The target is a CRAL-TRIO domain-containing protein from Euplotes harpa, possibly just one domain of it, and the binder is a nanobody.

Target sequence: MANKTYDAITEHKAFVSTNLPPNISGLEKYHDSGIFYICNRDHCFRPVLVLDLGKLLKSEIEEEEILRYTIFIIEWLINNAMVPGKIENWFVIVDCANLGFTKIPRAKMRRVINTMRNVYRGRLYRVGMINMTMMLRIVLSTVHAFIDQFTAKKMFTYGSNYQEFLKTHIDAGKLEEKFGGTYPTITEEFFLPHLD

Starting nanobody: QVQLQESGGGLVQAGGSLRLSCAASGQIFGVVHMGWFRQAPGKEREFVALINRRLGITYYADSVQGRFTISRDNAETTVYLQMNSLKPEDTAVYYCAALAIVDPRDLEVEWYWGQGTQVTVSS

Folding the sequences together gives this model.
């Protein structure tokens, strides 16, 4: 058990040493995809990350590419936008709009989810999964028993009535208009960290 | 794998009732939800009702809420759909569905489908 966490950290450090800056060359085509990006901070100054599952499902991005991209953004946040002892975790919005009857695009997310659970454990403050259909909620409930309780306590799911939940955490001026705030909805230059 | 056998379809007049049954067999240990979808000619398959096998929690499409009731037997291998106050728009092929965990480490699920049973509601 203890060796699993140690092994995961060692494997991640080896992966990072070969795949982070300057090694994001070749990922430029995903910079403006809008699949995964930073959008401001919550009211406790935690970075807000947005994941668009519909775009991820429809994209040609491969599992290793999304992993490299995610780790780059996460390591950039840790080194440039977070304060040890004060700002140590992030808030995630997972937008489930435009997902059909199908299951969550797990095949592309497997290594990312495992890395977040094992290497970046404790870095997730909360995840709001929004625009979920009843079918997606049922699919998620099917696997719920196999999600560890530490992670499950941080997961909040909503259909169309999610805006009050998000505004409890994120000031309206920092929340994109598409999610019910007043911050201009990001439509380009997603790679830029829109902090403030 | 999971095999699903439907029965109970047929012709019924509007306002009438039918009861569908679906028995699951095979590797059913991983099956968490069972229930029904339907498909009318020229339309996509749509959700009707699901029940969690162990917990008995039920889910219904808005269009059937209050008219249809899903239930399961004590062995949790057969589900029933009691369809009351049937309308011509309920006419469709009804498919039994099972949602199973196939790899819990990767949170992988799969849908299994029956062959379908025709329900026709005449006015």
């Amino acid at each position: 058990m203890a060796n699993k966490t140690y092994d995961a950290i060692t494997e991640h450090k080896a992966f990072v040493s070969t795949n982070l800056p300057p090694n994001i060359s070749g990922l430029e085509k995903y910079h403006d995809s809008g699949i995964f990006y930073i959008c401001n901070r919550d009211h406790c100054f935690r970075p807000v990350l947005v994941l668009d599952l519909g775009k991820l499902l429809k994209s040609e991005i491969e599992e290793e590419e999304i992993l490299r991209y995610t780790i780059f953004i996460i390591e950039w946040l840790i080194n440039n936008a977070m304060v040890p002892g004060k700002i140590e975790n992030w808030f995630v919005i997972v937008d489930c709009a435009n997902l059909g009857f199908t299951k969550i695009p797990r095949a592309k997310m497997r290594r990312v989810i495992n890395t977040m659970r094992n290497v970046y454990r404790g870095r997730l403050y909360r995840v709001g999964m929004i625009n979920m259909t009843m079918m997606l909620r049922i699919v998620l409930s099917t696997v719920h028993a196999f999600i560890d309780q530490f992670t499950a306590k941080k997961m909040f799911t909503y259909g169309s009535n999610y805006q009050e939940f998000l505004k409890t955490h994120i000031d309206a001026g920092k929340l994109e208009e598409k999610f019910g705030g007043t911050y201009p909805t990001i439509t380009e230059e997603f790679f830029l960290p829109h902090l403030d | 794998q999971v095999q699903l056998q439907e029965s109970g379809g047929g012709l019924v007049q509007a306002g009438g009732s039918l009861r569908l049954s679906c028995a699951a067999s095979g590797q059913i240990f991983g099956v968490v939800h069972m229930g029904w979808f339907r498909q009318a000619p020229g339309k996509e398959r749509e959700f009707v009702a699901l029940i969690n096998r162990r917990l008995g929690i039920t889910y219904y499409a808005d269009s059937v809420q209050g008219r249809f009731t899903i239930s399961r037997d004590n062995a949790e291998t057969t589900v029933y759909l009691q369809m009351n106050s049937l309308k011509p728009e309920d006419t469709a092929v009804y498919y039994c569905a099972a949602l199973a965990i196939v790899d819990p480490r990767d949170l992988e699920v799969e849908w299994y489908w029956g062959q379908g049973t025709q329900v026709t509601v005449s006015s």

The site is mostly helical. It has a largely hydrophobic stretch, including target Met135, Ile138, Thr142, Val143 and Phe146, and a basic one bearing Arg106, Arg110 and Arg117. Numbering is sequential along each chain, not by an antibody scheme. Structures and outcomes are computed, not measured, with each effect resting on how a predicted interface scores. Each nanobody mutant is built on and compared with the incumbent, the best design so far.

What does Pro104→Ala/Asp106→Leu do in CDR3?

Predicted affinity hardly moves, and the starting design stays. Alanine lies against target Phe146 as proline does, so that contact does not need the ring. Leucine gives up the aspartate's contact with target Arg110 and finds no steady replacement.

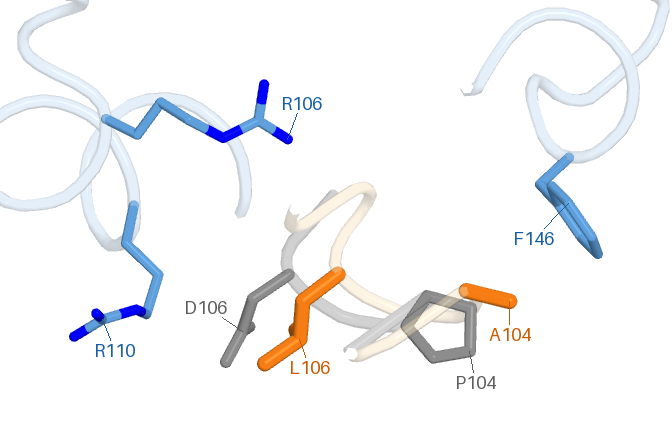
Asp106→Leu and Pro104→Ala near target Arg106, Arg110 and Phe146, with old side chains gray, new ones orange and target residues blue. The close-ups each come from a single predicted structure, whose polar contacts are dashed; the discussion ignores those that don't recur across predictions.

How does Ile101→Leu/Trp111→Thr fare?

The modelled interaction gets far weaker. In the incumbent's CDR3, Ile101 rests on target Thr142, Val143 and Phe146, while Trp111 covers target Phe101 and Met135. The mutant cannot be placed reliably on the target. Losing the broad indole ring is a plausible cause, but the substitutions cannot be separated.

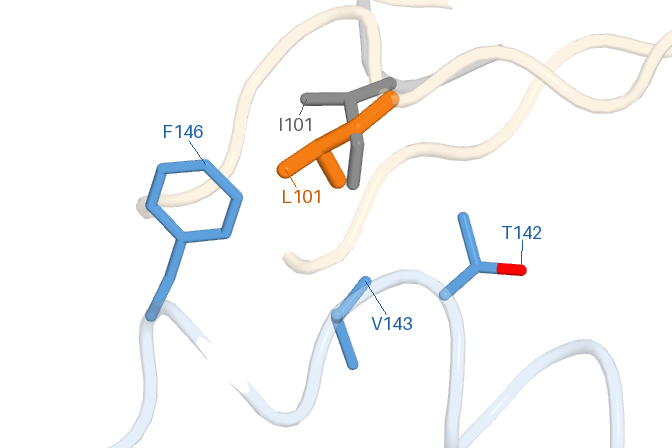
Ile101→Leu beside target Thr142, Val143 and Phe146.

What about Ile101→Ala/Arg105→Tyr?

This pair is predicted to weaken binding. Of the isoleucine's three partners, alanine only grazes target Thr142, and the nanobody's Leu107 also leaves target Val143. Arg105 merely brushes target Arg117, and tyrosine makes no lasting contact here. A methyl group is probably too small for the hydrophobic surface under position 101.

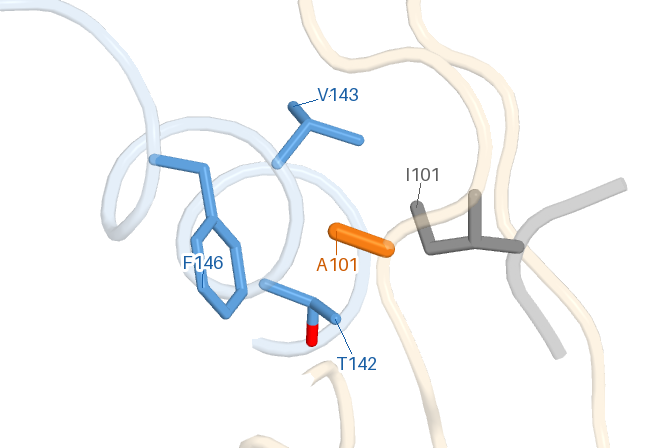
Ile101→Ala with target Thr142, Val143 and Phe146.

What follows from His33→Thr/Glu108→Val?

The mutant is inferior by the score. In CDR1, threonine preserves the histidine's hydrogen bond to target Thr142 but loses its packing there and on Ile138. In CDR3, Glu108 skims target Lys103 and Arg106, and valine skims only Arg106. Lost ring packing or lost negative charge near basic residues could be responsible.

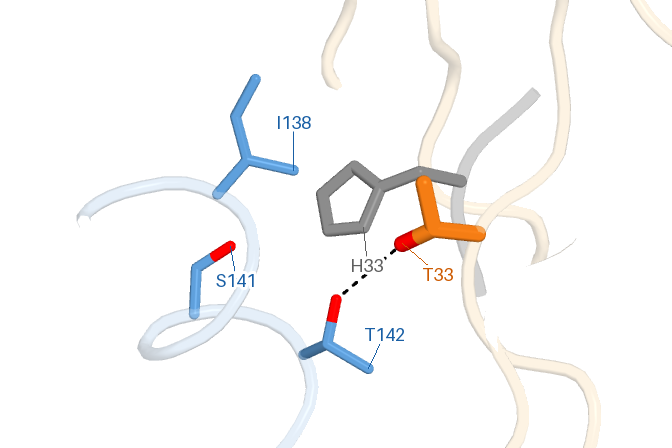
His33→Thr near target Ile138, Ser141 and Thr142.

How does Val102→Ile/Trp111→Phe compare?

Predicted affinity falls. Neither side chain at CDR3 position 102 engages the target steadily. The smaller ring at 111 keeps target Met135 but trades Phe101 for Thr102 and Val139, while the nanobody's Leu107 slips off target Phe146. Tryptophan may fit this patch better.

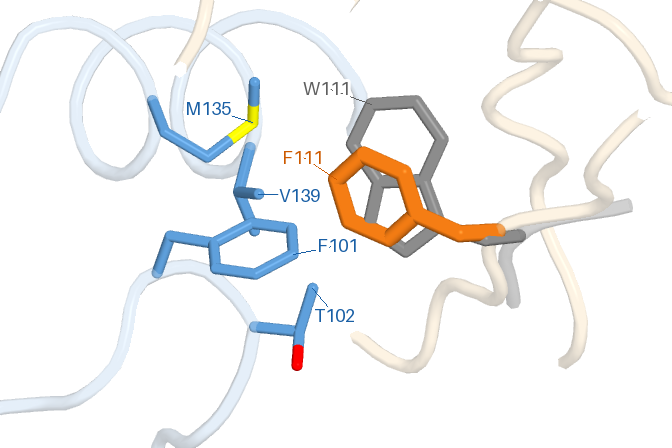
Trp111→Phe among target Phe101, Thr102, Met135 and Val139.

What happens with Pro104→Lys/Asp106→Tyr?

The modelled interaction gets stronger, and this mutant becomes the incumbent. Lysine keeps the contact with target Phe146, while tyrosine extends the aspartate's contact with target Arg110 to include Ile113. An aromatic ring can lie against both arginine and aliphatic side chains, which may explain why it holds on where leucine does not.

The nanobody's Asp103 also gains a salt bridge to target Arg110, and its Val102 reaches target Arg106, although its Arg105 now sits near the like-charged Arg110.

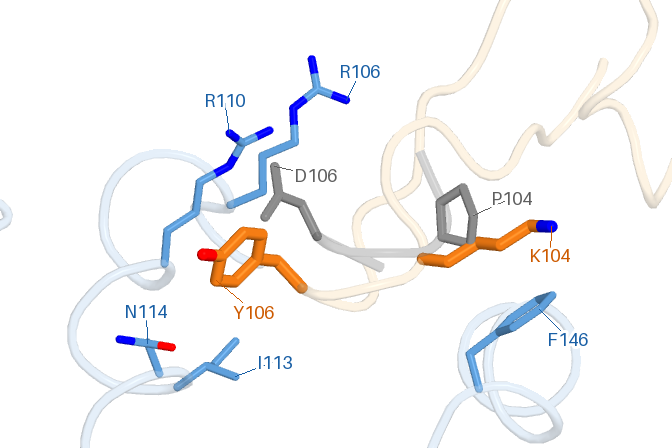
Asp106→Tyr and Pro104→Lys with target Arg106, Arg110, Ile113, Asn114 and Phe146.

What is the effect of Leu99→Ser/Asp103→Gln?

Predicted affinity falls sharply, and no dependable bound arrangement emerges. In the incumbent's CDR3, Leu99 sits on target Val139 and Thr142, and Asp103 pairs with target Arg110. Serine removes hydrophobic bulk and glutamine removes the charge, so either or both could be responsible.

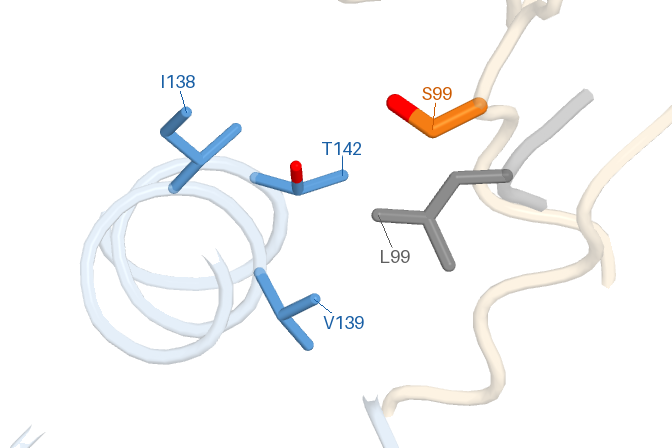
Leu99→Ser near target Ile138, Val139 and Thr142.

Where does Val102→Leu/Glu108→Pro lead?

It is predicted to weaken binding greatly. The incumbent's Glu108 lies against target Arg106 and Arg110 and forms a salt bridge with the latter, whereas proline just brushes Arg106. Leucine loses the valine's contact with that same arginine. The nanobody's Asp103 salt bridge and the hydrogen bond from its Arg105 backbone to target Arg117 also vanish, suggesting a disturbed loop.

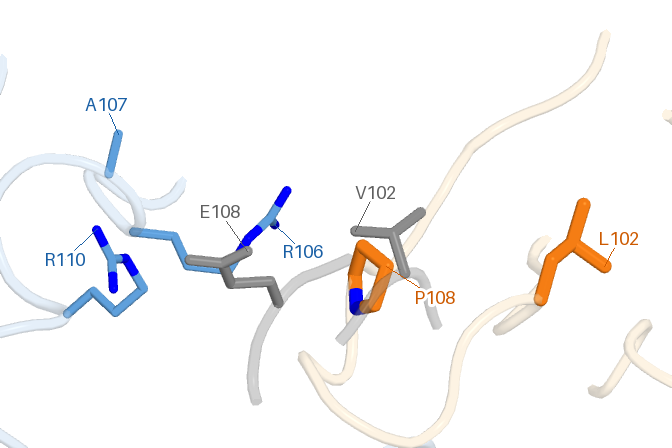
Glu108→Pro and Val102→Leu beside target Arg106, Ala107 and Arg110.

What does Val32→Arg/Leu107→Asp bring?

By the score, the mutant is inferior. In CDR1, arginine meets target Thr142 as valine does. In CDR3, aspartate gains a salt bridge to target Arg106 and keeps Val143, but abandons the leucine's contacts with Phe146 and Ile147. The nanobody's Asp103 loses its salt bridge too. A new charge pair seems poor compensation for lost hydrophobic packing.

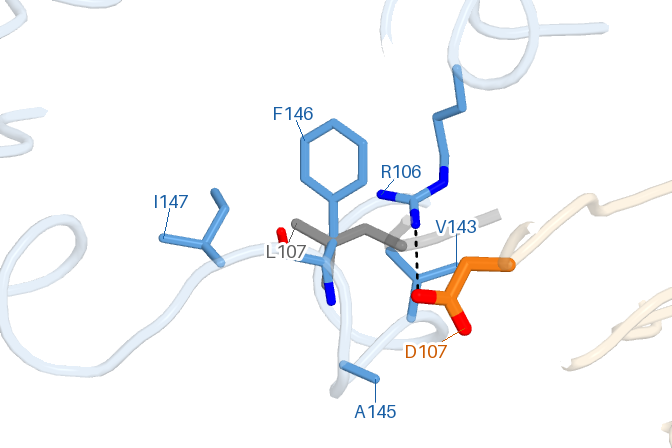
Leu107→Asp with target Arg106, Val143, Ala145, Phe146 and Ile147.

And Arg105→Ser/Glu108→Pro?

The modelled interaction gets much weaker. Serine removes the like-charge clash with target Arg110, but the backbone hydrogen bond to target Arg117 goes too. Proline only grazes target Val143, and both salt bridges to Arg110 disappear. Both Pro108 mutants fare this poorly, which points toward the missing charge or the constrained backbone.

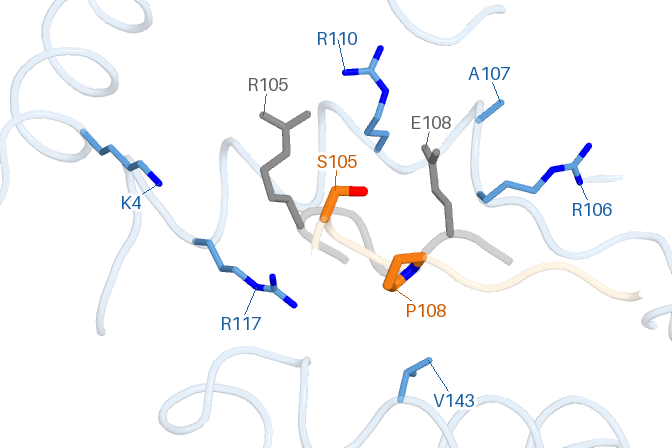
Glu108→Pro and Arg105→Ser with target Lys4, Arg106, Ala107, Arg110, Arg117 and Val143.

What comes of Ile101→Pro/Arg105→Val?

The two designs are about level by the score, so the incumbent stays. Proline retains target Phe146 but loses Thr142, which the nanobody's Val109 picks up along with target Val139. Valine at 105 sheds the positive charge near target Arg110 and preserves the backbone hydrogen bond to Arg117. Small gains and losses may cancel.

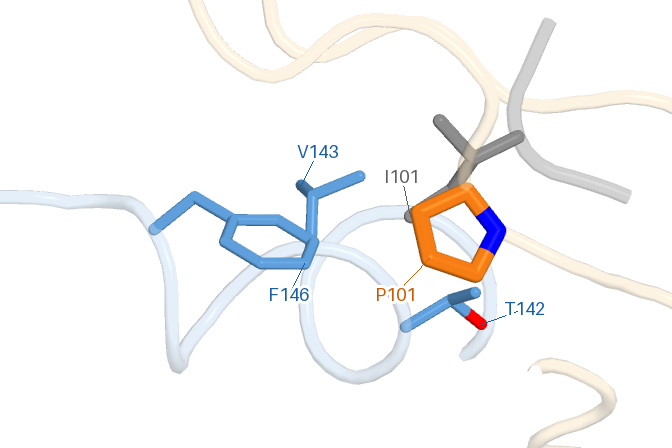
Ile101→Pro beside target Thr142, Val143 and Phe146.

How does His33→Arg/Glu108→Trp turn out?

Predicted affinity falls, despite new contacts. Arginine hydrogen-bonds to target Ser141 as well as Thr142 but leaves Ile138. Tryptophan spreads over target Ile104, Arg106, Met109 and Ile113 at the price of the glutamate's salt bridge to Arg110. The framework's Phe47 loses target Met135, and CDR2's Tyr59 loses target Ile138. The bulkier side chains may shift the nanobody's seating.

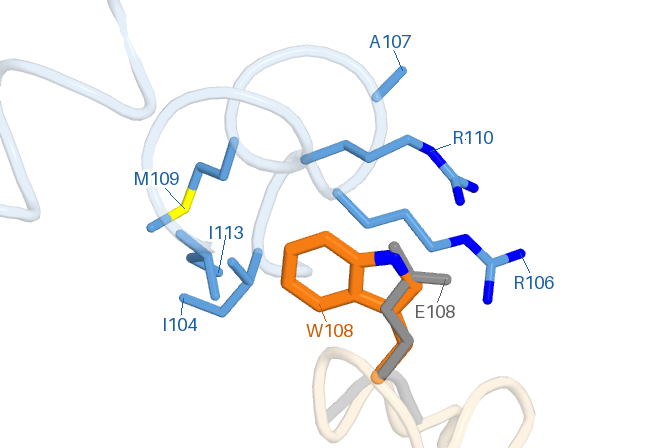
Glu108→Trp among target Ile104, Arg106, Ala107, Met109, Arg110 and Ile113.

What does Arg105→Lys/Leu107→Tyr change?

It is predicted to strengthen binding, and both substitutions carry forward. Tyrosine keeps the leucine's partners, target Val143, Phe146 and Ile147, reaches Ile113 and hydrogen-bonds to Arg117. A hydrophobic ring with a polar tip seems well suited to this boundary between nonpolar and basic surface. Lysine retains the backbone hydrogen bond to target Arg117 without crowding Arg110, which may also help.

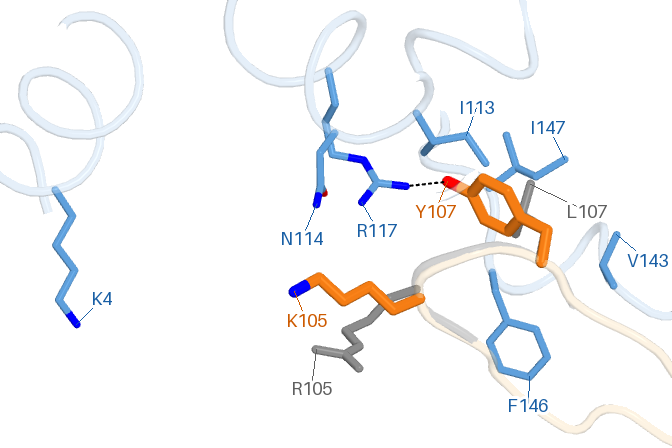
Leu107→Tyr and Arg105→Lys with target Lys4, Ile113, Asn114, Arg117, Val143, Phe146 and Ile147.

How does Ile101→Val/Lys105→Tyr perform?

Predicted affinity rises, making this the incumbent. Valine covers target Thr142 and Phe146 as isoleucine does. Tyrosine keeps the backbone hydrogen bond to target Arg117, lies against that residue and adds a hydrogen bond to Asn114, though the nanobody's Tyr107 leaves target Ile113. Tyr105 finds no steady partner in the earlier Ala101 mutant, so its contribution probably depends on the surrounding loop.

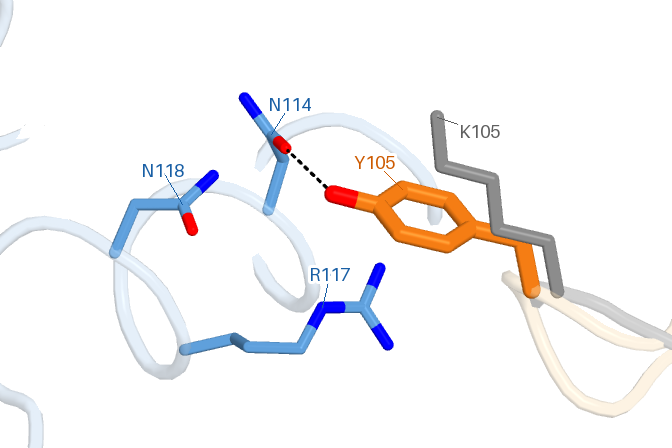
Lys105→Tyr near target Asn114, Arg117 and Asn118.

What results from His33→Phe/Val102→Leu?

Predicted binding is essentially unchanged, and the incumbent stands. Phenylalanine covers target Ile138 and Thr142 without the histidine's hydrogen bond, hinting that ring packing matters more at 33. Leucine touches target Arg106, as valine does. That Leu102 is tolerated here casts further suspicion on proline in the earlier Leu102/Pro108 mutant, though the backgrounds differ.

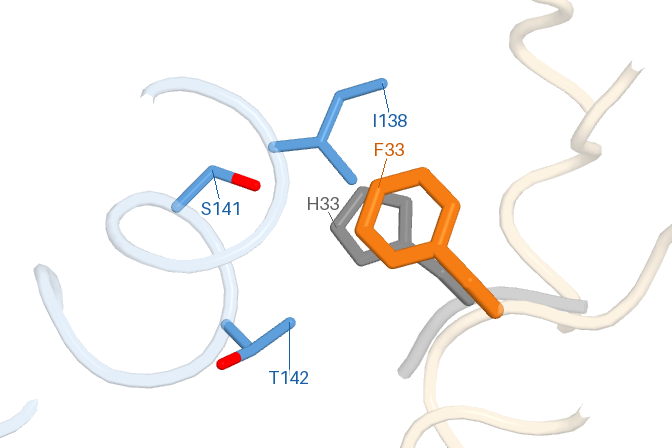
His33→Phe beside target Ile138, Ser141 and Thr142.

Which design is best overall?

It carries Ile101→Val/Pro104→Lys/Arg105→Tyr/Asp106→Tyr/Leu107→Tyr, all in CDR3. It is far superior to the start by the score, and its interface is predicted with confidence.

Final nanobody: QVQLQESGGGLVQAGGSLRLSCAASGQIFGVVHMGWFRQAPGKEREFVALINRRLGITYYADSVQGRFTISRDNAETTVYLQMNSLKPEDTAVYYCAALAVVDKYYYEVEWYWGQGTQVTVSS

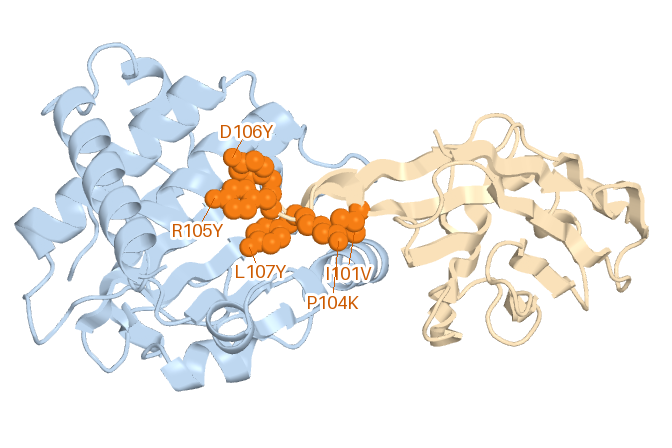
The whole final complex, with the target pale blue, the nanobody pale orange and side chains that differ from the start as orange spheres.

What does this target want from a binder?

Because every mutant carries two substitutions, single-position preferences are inferences. On the hydrophobic stretch, the predictions favor Trp111 over target Phe101 and Met135, Leu99 over Val139 and Thr142, a medium-sized nonpolar residue such as valine at 101 against Phe146, and a ring at 33 over Ile138 and Thr142. The nanobody's untested Phe37, Phe47, Leu50, Tyr59 and Trp113 complete that surface.

On the basic stretch, they favor acidic residues at nanobody positions 103 and 108, both paired with target Arg110, and three tyrosines between them. Tyr105 meets target Asn114 and Arg117, Tyr106 lies on Arg110 and Ile113, and Tyr107 links Arg117 to Val143, Phe146 and Ile147. Nanobody positions 102 and 104 appear more permissive.

The predictions disfavor shrinking the binder's Trp111 or Leu99, placing alanine at 101 or aspartate at 107, and giving up either acidic residue, especially for proline at 108.